# An antibody Fv against a DUF4248 protein, replacement by replacement

Let us begin with the surface our antibody covers: two helical stretches and a short loop on a DUF4248 domain-containing protein from Bacteroidaceae. Leucines and alanines give it a nonpolar face, with charged side chains alongside.

Here is the target: MFDGLPEKGYICIKTKRTYMENFQIRSYGKSELALCYSPDITESAARRKLMRWIDRKPGLMGAMRAAGYNELSHTFLPLEVKLIVEALGEP

And here is the starting Fv: VH: QVQLVQSGAEVKKPGSSVKVSCKASGYTFSKSNIHWVRQAPGQGLEWMGIIIPLVGRPYYNQRFKGRVTITADESTSTAYMELSSLRSEDTAVYYCARSNLFDPYLDYWGQGTLVTVSS VL: DIVMTQTPLSLSVTPGQPASISCRSSQSLLHNGGDNYGHWYLQKPGQSPQLLIYKASDRFSGVPDRFSGSGSGTDFTLKISRVEAEDVGVYYCMQLIQYPATFGQGTKLEIK

Predicted structure:
Amino acid sequence: MFDGLPEKGYICIKTKRTYMENFQIRSYGKSELALCYSPDITESAARRKLMRWIDRKPGLMGAMRAAGYNELSHTFLPLEVKLIVEALGEP
Amino acid sequence: QVQLVQSGAEVKKPGSSVKVSCKASGYTFSKSNIHWVRQAPGQGLEWMGIIIPLVGRPYYNQRFKGRVTITADESTSTAYMELSSLRSEDTAVYYCARSNLFDPYLDYWGQGTLVTVSS
Amino acid sequence: DIVMTQTPLSLSVTPGQPASISCRSSQSLLHNGGDNYGHWYLQKPGQSPQLLIYKASDRFSGVPDRFSGSGSGTDFTLKISRVEAEDVGVYYCMQLIQYPATFGQGTKLEIK
């Protein structure tokens, strides 16, 4: 079964992840995905920034909640990542 | 051009179920959502729920959660609403309506399906 | 659930006269992105509802410019500058800031 937090989970660090050049739809840690979008700032700053983008993007949080989004979870499920990428574009 | 075509009118007995279809055309089915709204005779509009085909997930108005099932078949671009344990007060016109995936409004509506529940 | 309250519930208008319909929501419809998620629909006799105004003030494609919407937060207004015979029907305000989506009770517009 596919692990939602793979051992290579912070693969969006471009200098060290050549085999992961294309963004993949899968489970991500919230901070993990945030660093994909904002790789040059702190983990907590990236997460706050991504959550602000999600919160301000018309319709996105509503669709995520309709899909079962759990605000207490530390991960985005693949369905939520699909919605985020559709709304914000790939990192 | 966007079009939503619903299945025909139905007459049902109390206690039975009804399944209404909504065939979509003129847009990419997974880039939009389908909502279901009903209107009893002489009454206003009541939102029943939504299906997000991109992720295959429904969300229901809690008022109907135990009785309504909303599904979508992307291969046929068709959404379905099934209402079980029908009562006479479920007599209504049932509409499907579309929103773009992230737009907070219903832009195109089906023609409506009259469901009559009588003993 | 967010309650949408329309006033008036019935309106009788001579052709060419203006009309105004108010909608008050029990909670703010202002989204964190800056748009208001209050919308207006018209249901003409025997027809499905059709979108007129979305996000408080944006006219949907094909809607005549005599229709306008305004308001923010909890108070919203639909105006028709010059009512025509084809405007007869029931007008609904609607919110989708949160689920479940909810509609106002409707305002029936008639020609006298």

H: and L: mark the binder's heavy and light chains, and target residues have no prefix. Numbering runs sequentially along each chain, following no antibody scheme. Nothing here is measured; structures and binding outcomes alike are computed.

At the outset, CDR-H2 lies against Ala63, Ala66, Ala67, Leu79 and Leu83. H:Phe102 of CDR-H3 reaches both helical stretches, H:Lys31 forms a salt bridge with Glu86, and CDR-L1 meets Asp55, Arg56 and Gly59. We build each variant from the best design so far, the template, and compare the two.

## H:Pro104Leu

H:Pro104Leu gives a far better predicted binder. This CDR-H3 proline has no consistent contact with the target, whereas leucine rests against Gly59 in the loop. Glycine leaves its backbone exposed, and a longer nonpolar side chain plausibly covers it. Other contacts shift too: H:Phe102 trades Gly59 and Ala63 for Lys57, and L:His31 picks up Pro58. We keep the leucine.

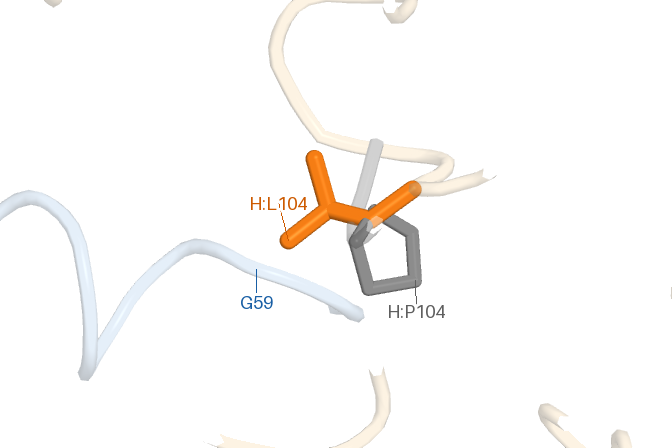
H:Pro104Leu beside Gly59, with the old side chain gray, the new one orange and the target blue. Only one of the repeated predictions is pictured each time, with dashes for its possible hydrogen bonds; the text counts only contacts that most of the models share.

## H:Val55Tyr

We examine H:Val55Tyr next, and the computed result is a large loss relative to the template. This CDR-H2 valine sits against Leu79 and Leu83; with tyrosine, no reliable bound arrangement emerges. The ring may be too bulky here. Valine stays.

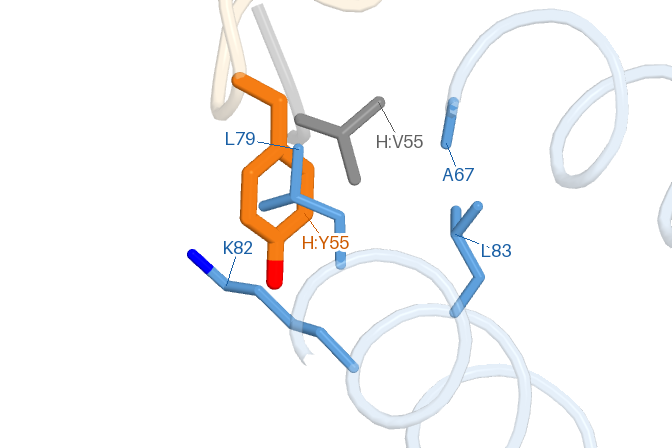
H:Val55Tyr laid onto the template's pose, near Ala67, Leu79, Lys82 and Leu83.

## L:Gly33Asn

As for L:Gly33Asn, it is predicted to bind more tightly. Glycine in CDR-L1 only grazes Arg56, while asparagine supplies a side chain to lie against it, which may explain the gain. H:Leu104 also reaches Pro58, although L:Asn32 lets go of Asp55 and H:Phe102 of Leu83. This becomes the template.

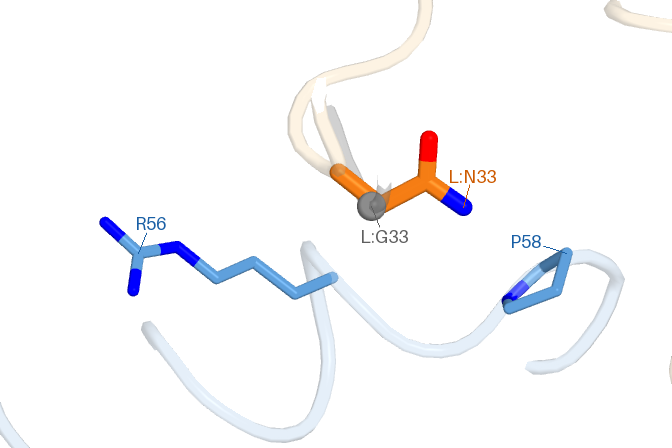
L:Gly33Asn with Arg56 and Pro58.

## H:Leu54Arg

Binding after H:Leu54Arg is sharply reduced, going by the prediction. The leucine leans on Lys82 and Glu86 and has a backbone hydrogen bond with Lys82. You might expect arginine to pair with Glu86, but the complex cannot be placed with confidence. Perhaps a positive charge beside Lys82 costs too much. We keep leucine.

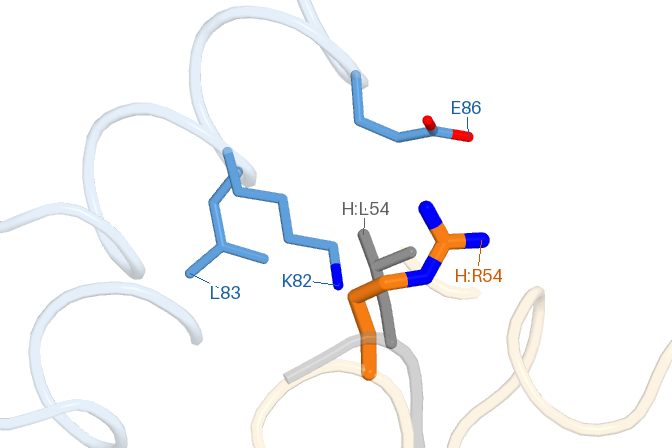
H:Leu54Arg with Lys82, Leu83 and Glu86.

## H:Val55Ile + H:Arg57Val

H:Val55Ile + H:Arg57Val, compared with the template, is predicted to enhance affinity. Isoleucine holds Leu79 and Leu83 with one more carbon. Valine at H:57 retains Ala66, giving up arginine's contact with Leu79 and its hydrogen bond to the Ala67 backbone. Compact nonpolar side chains seem to suit this face, though we cannot credit either alone. Both go forward.

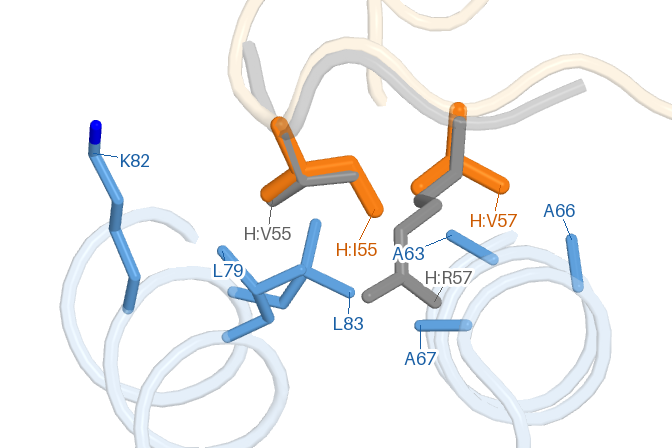
H:Val55Ile + H:Arg57Val with Ala66, Ala67, Leu79 and Leu83.

## L:Asn32Lys

L:Asn32Lys brings essentially no change in predicted binding. In the current template, the asparagine again hydrogen-bonds to Asp55. Lysine makes a salt bridge instead, apparently an even trade, so the template stands.

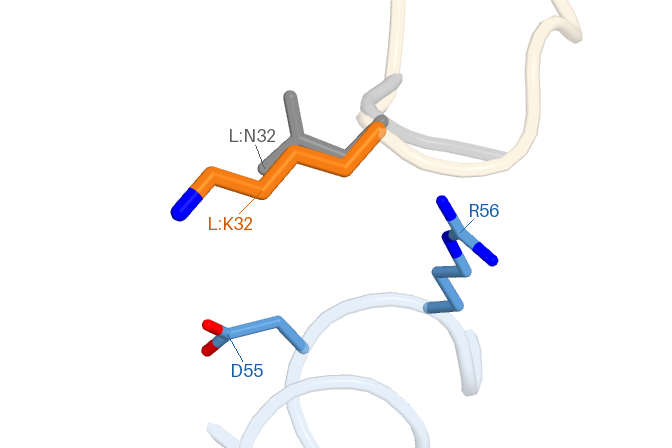
L:Asn32Lys with Asp55 and Arg56.

## H:Ile55Phe + H:Phe102Val

For H:Ile55Phe + H:Phe102Val, the modelled result is a heavy loss in binding. In the template, isoleucine covers Leu79 and Leu83, and phenylalanine spans Lys57, Leu60, Glu86 and Ala87. The variant has no trustworthy pose. Crowding at H:55, lost reach at H:102, or both could be responsible, and we take neither replacement.

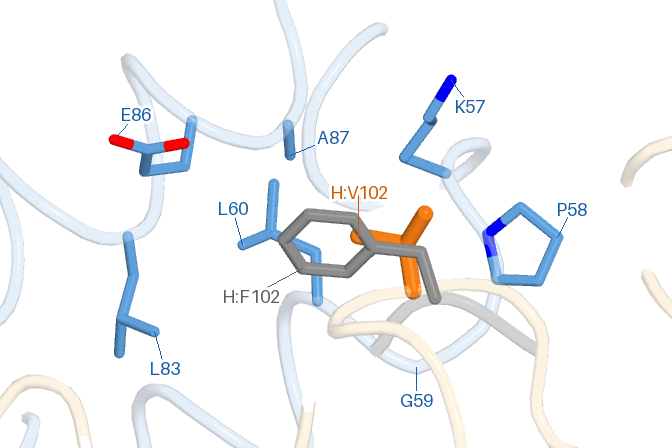
H:Phe102Val amid Lys57, Leu60, Leu83, Glu86 and Ala87.

## H:Ile55Val + L:Asn33Asp

With H:Ile55Val + L:Asn33Asp, the Fv is expected to bind much like the template. Valine keeps both leucines and adds Lys82, while aspartate only brushes Arg56 and Pro58, making no salt bridge. Small effects could be cancelling. The template is unchanged.

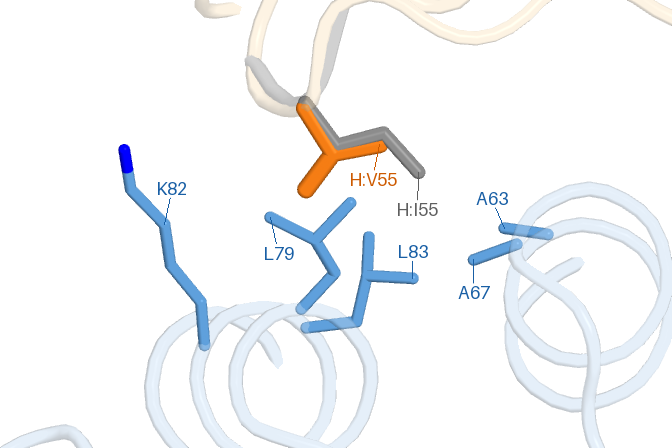
H:Ile55Val with Leu79, Lys82 and Leu83.

## L:His31Glu

Binding after L:His31Glu is greatly reduced, as computed. Histidine lies against Arg56 and Pro58; glutamate loses both and scarcely reaches Asp55, and H:Leu104 slips off Pro58. Losing the ring and bringing a negative charge near Asp55 probably both hurt. Histidine stays.

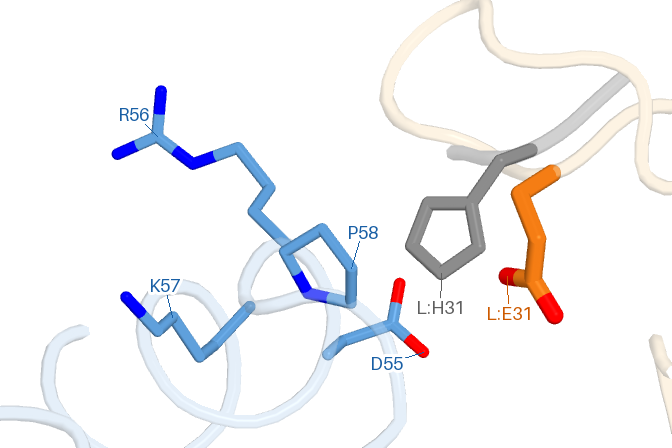
L:His31Glu with Asp55, Arg56, Lys57 and Pro58.

## H:Leu54Asp + H:Ile55Gln

H:Leu54Asp + H:Ile55Gln is predicted to reduce affinity severely. Two nonpolar residues covering Leu79, Lys82, Leu83 and Glu86 turn polar, and the binding geometry becomes uncertain. Aspartate may also repel Glu86, but we cannot divide the blame. We drop both.

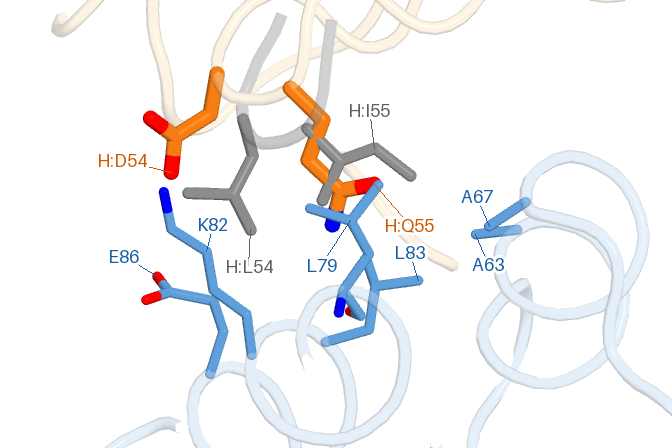
H:Leu54Asp + H:Ile55Gln laid onto the template's pose, near Leu79, Lys82, Leu83 and Glu86.

## L:Asn32Met

L:Asn32Met makes no appreciable difference to modelled binding. Methionine still touches Asp55 but lacks the hydrogen bond. Together with lysine, this suggests that a polar bond here adds little. We retain asparagine.

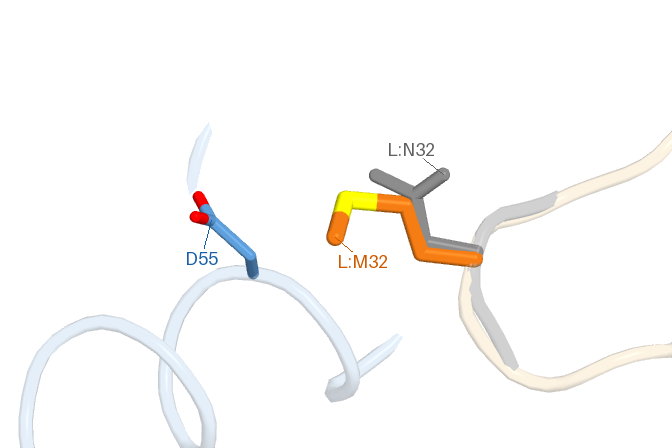
L:Asn32Met beside Asp55.

## H:Ile55Glu

When we examine H:Ile55Glu, predicted binding falls far below the template's. Isoleucine's contacts with Leu79 and Leu83 give way to an unresolved pose. A carboxylate would presumably shed water here with nothing in return from the leucines, and we set it aside.

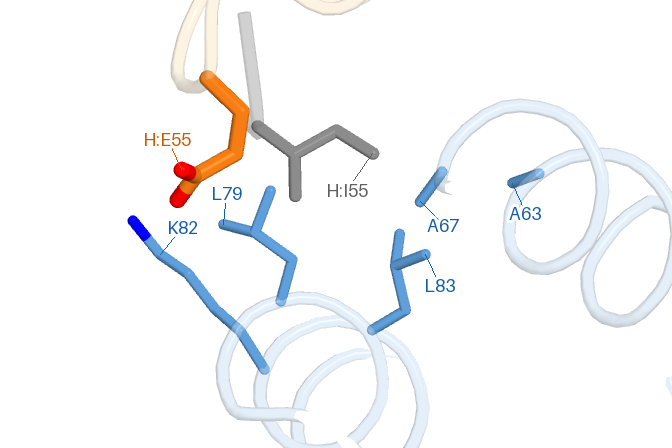
H:Ile55Glu laid onto the template's pose, near Leu79, Lys82 and Leu83.

## L:His31Tyr

As for L:His31Tyr, it is computed to bind about as well as the template. Tyrosine keeps Pro58 and hydrogen-bonds to the Lys57 backbone. Contact with Arg56 passes from L:31 and L:Asn33 to L:Asn32. Another ring seems acceptable, but we stay with histidine.

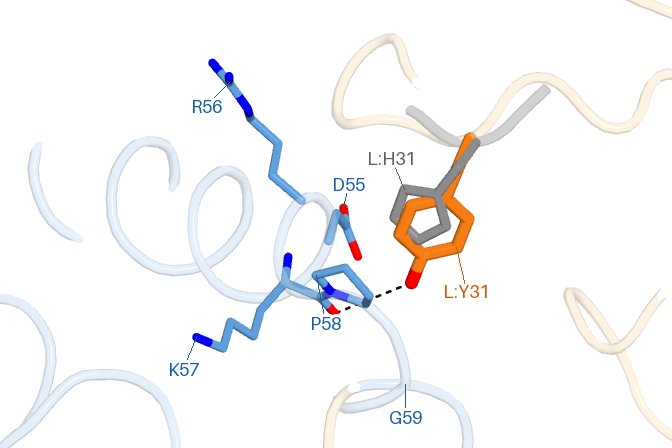
L:His31Tyr with Arg56, Lys57 and Pro58.

## H:Ile55Tyr

Binding after H:Ile55Tyr is much weaker, according to the prediction. Yet tyrosine keeps both leucines, adds Ala67 and hydrogen-bonds to the Ala63 backbone, so its own contacts do not explain the loss. Elsewhere, H:Val57 loses Ala66 and L:Asn33 loses Arg56, hinting that the ring disturbs the wider fit. Isoleucine stays.

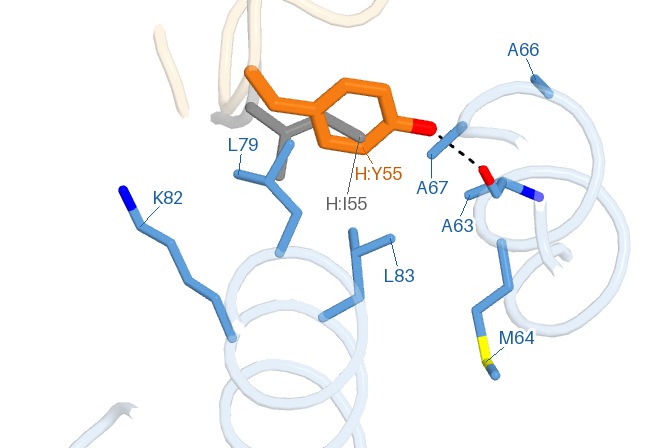
H:Ile55Tyr with Ala63, Ala67, Leu79 and Leu83.

## H:Leu54Tyr + L:His31Asp

H:Leu54Tyr + L:His31Asp is predicted to cut affinity steeply. It replaces the leucine on Lys82 and Glu86 and the histidine on Arg56 and Pro58, and no dependable pose results. The aspartate recalls the earlier glutamate, though tyrosine's bulk may contribute too. Neither is kept.

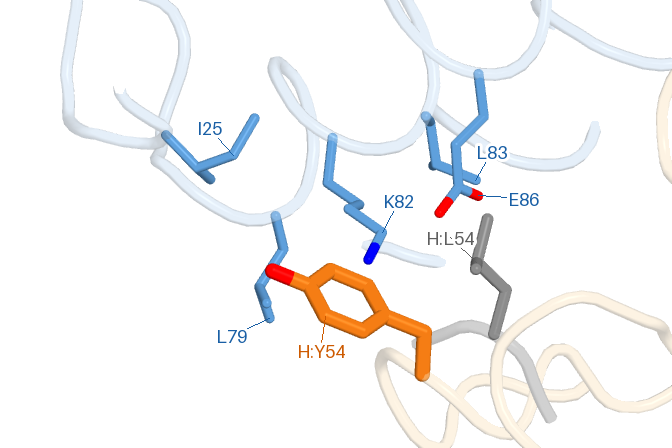
H:Leu54Tyr with Leu79, Lys82, Leu83 and Glu86.

## What this target wants

Our best design carries H:Val55Ile + H:Arg57Val + H:Pro104Leu + L:Gly33Asn. It is predicted to bind far better than the start, with a confidently modelled interface.

Here is its sequence: VH: QVQLVQSGAEVKKPGSSVKVSCKASGYTFSKSNIHWVRQAPGQGLEWMGIIIPLIGVPYYNQRFKGRVTITADESTSTAYMELSSLRSEDTAVYYCARSNLFDLYLDYWGQGTLVTVSS VL: DIVMTQTPLSLSVTPGQPASISCRSSQSLLHNNGDNYGHWYLQKPGQSPQLLIYKASDRFSGVPDRFSGSGSGTDFTLKISRVEAEDVGVYYCMQLIQYPATFGQGTKLEIK

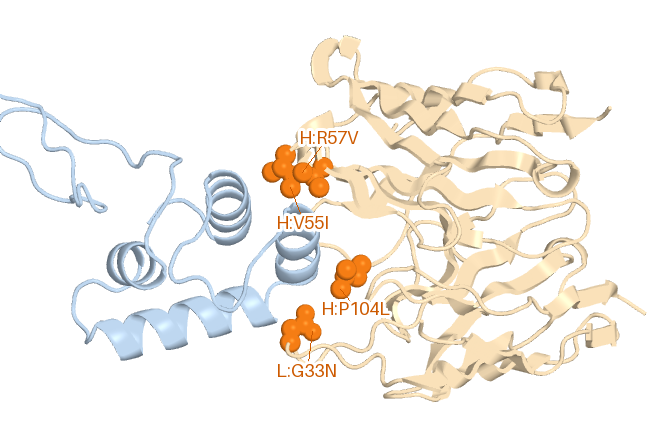
The whole complex, with the target pale blue, the binder pale orange and side chains that differ from the start as orange spheres.

Over the helices, the predictions favor an aliphatic set in CDR-H2: leucine at H:54, isoleucine or valine at H:55 against Leu79 and Leu83, and, alongside them, valine at H:57. In CDR-H3 they favor leucine at H:104 over Pro58 and Gly59. H:Phe102 and the H:Lys31 salt bridge remain in the interface, though neither is tested alone.

In CDR-L1 they favor a ring at L:31, histidine or tyrosine, and asparagine over glycine at L:33, while L:32 accepts asparagine, lysine or methionine.

What they warn against is arginine at H:54, tyrosine or glutamate at H:55, and an acidic side chain at L:31. Across this surface, well-fitted packing appears to count for more than an added charge or hydrogen bond.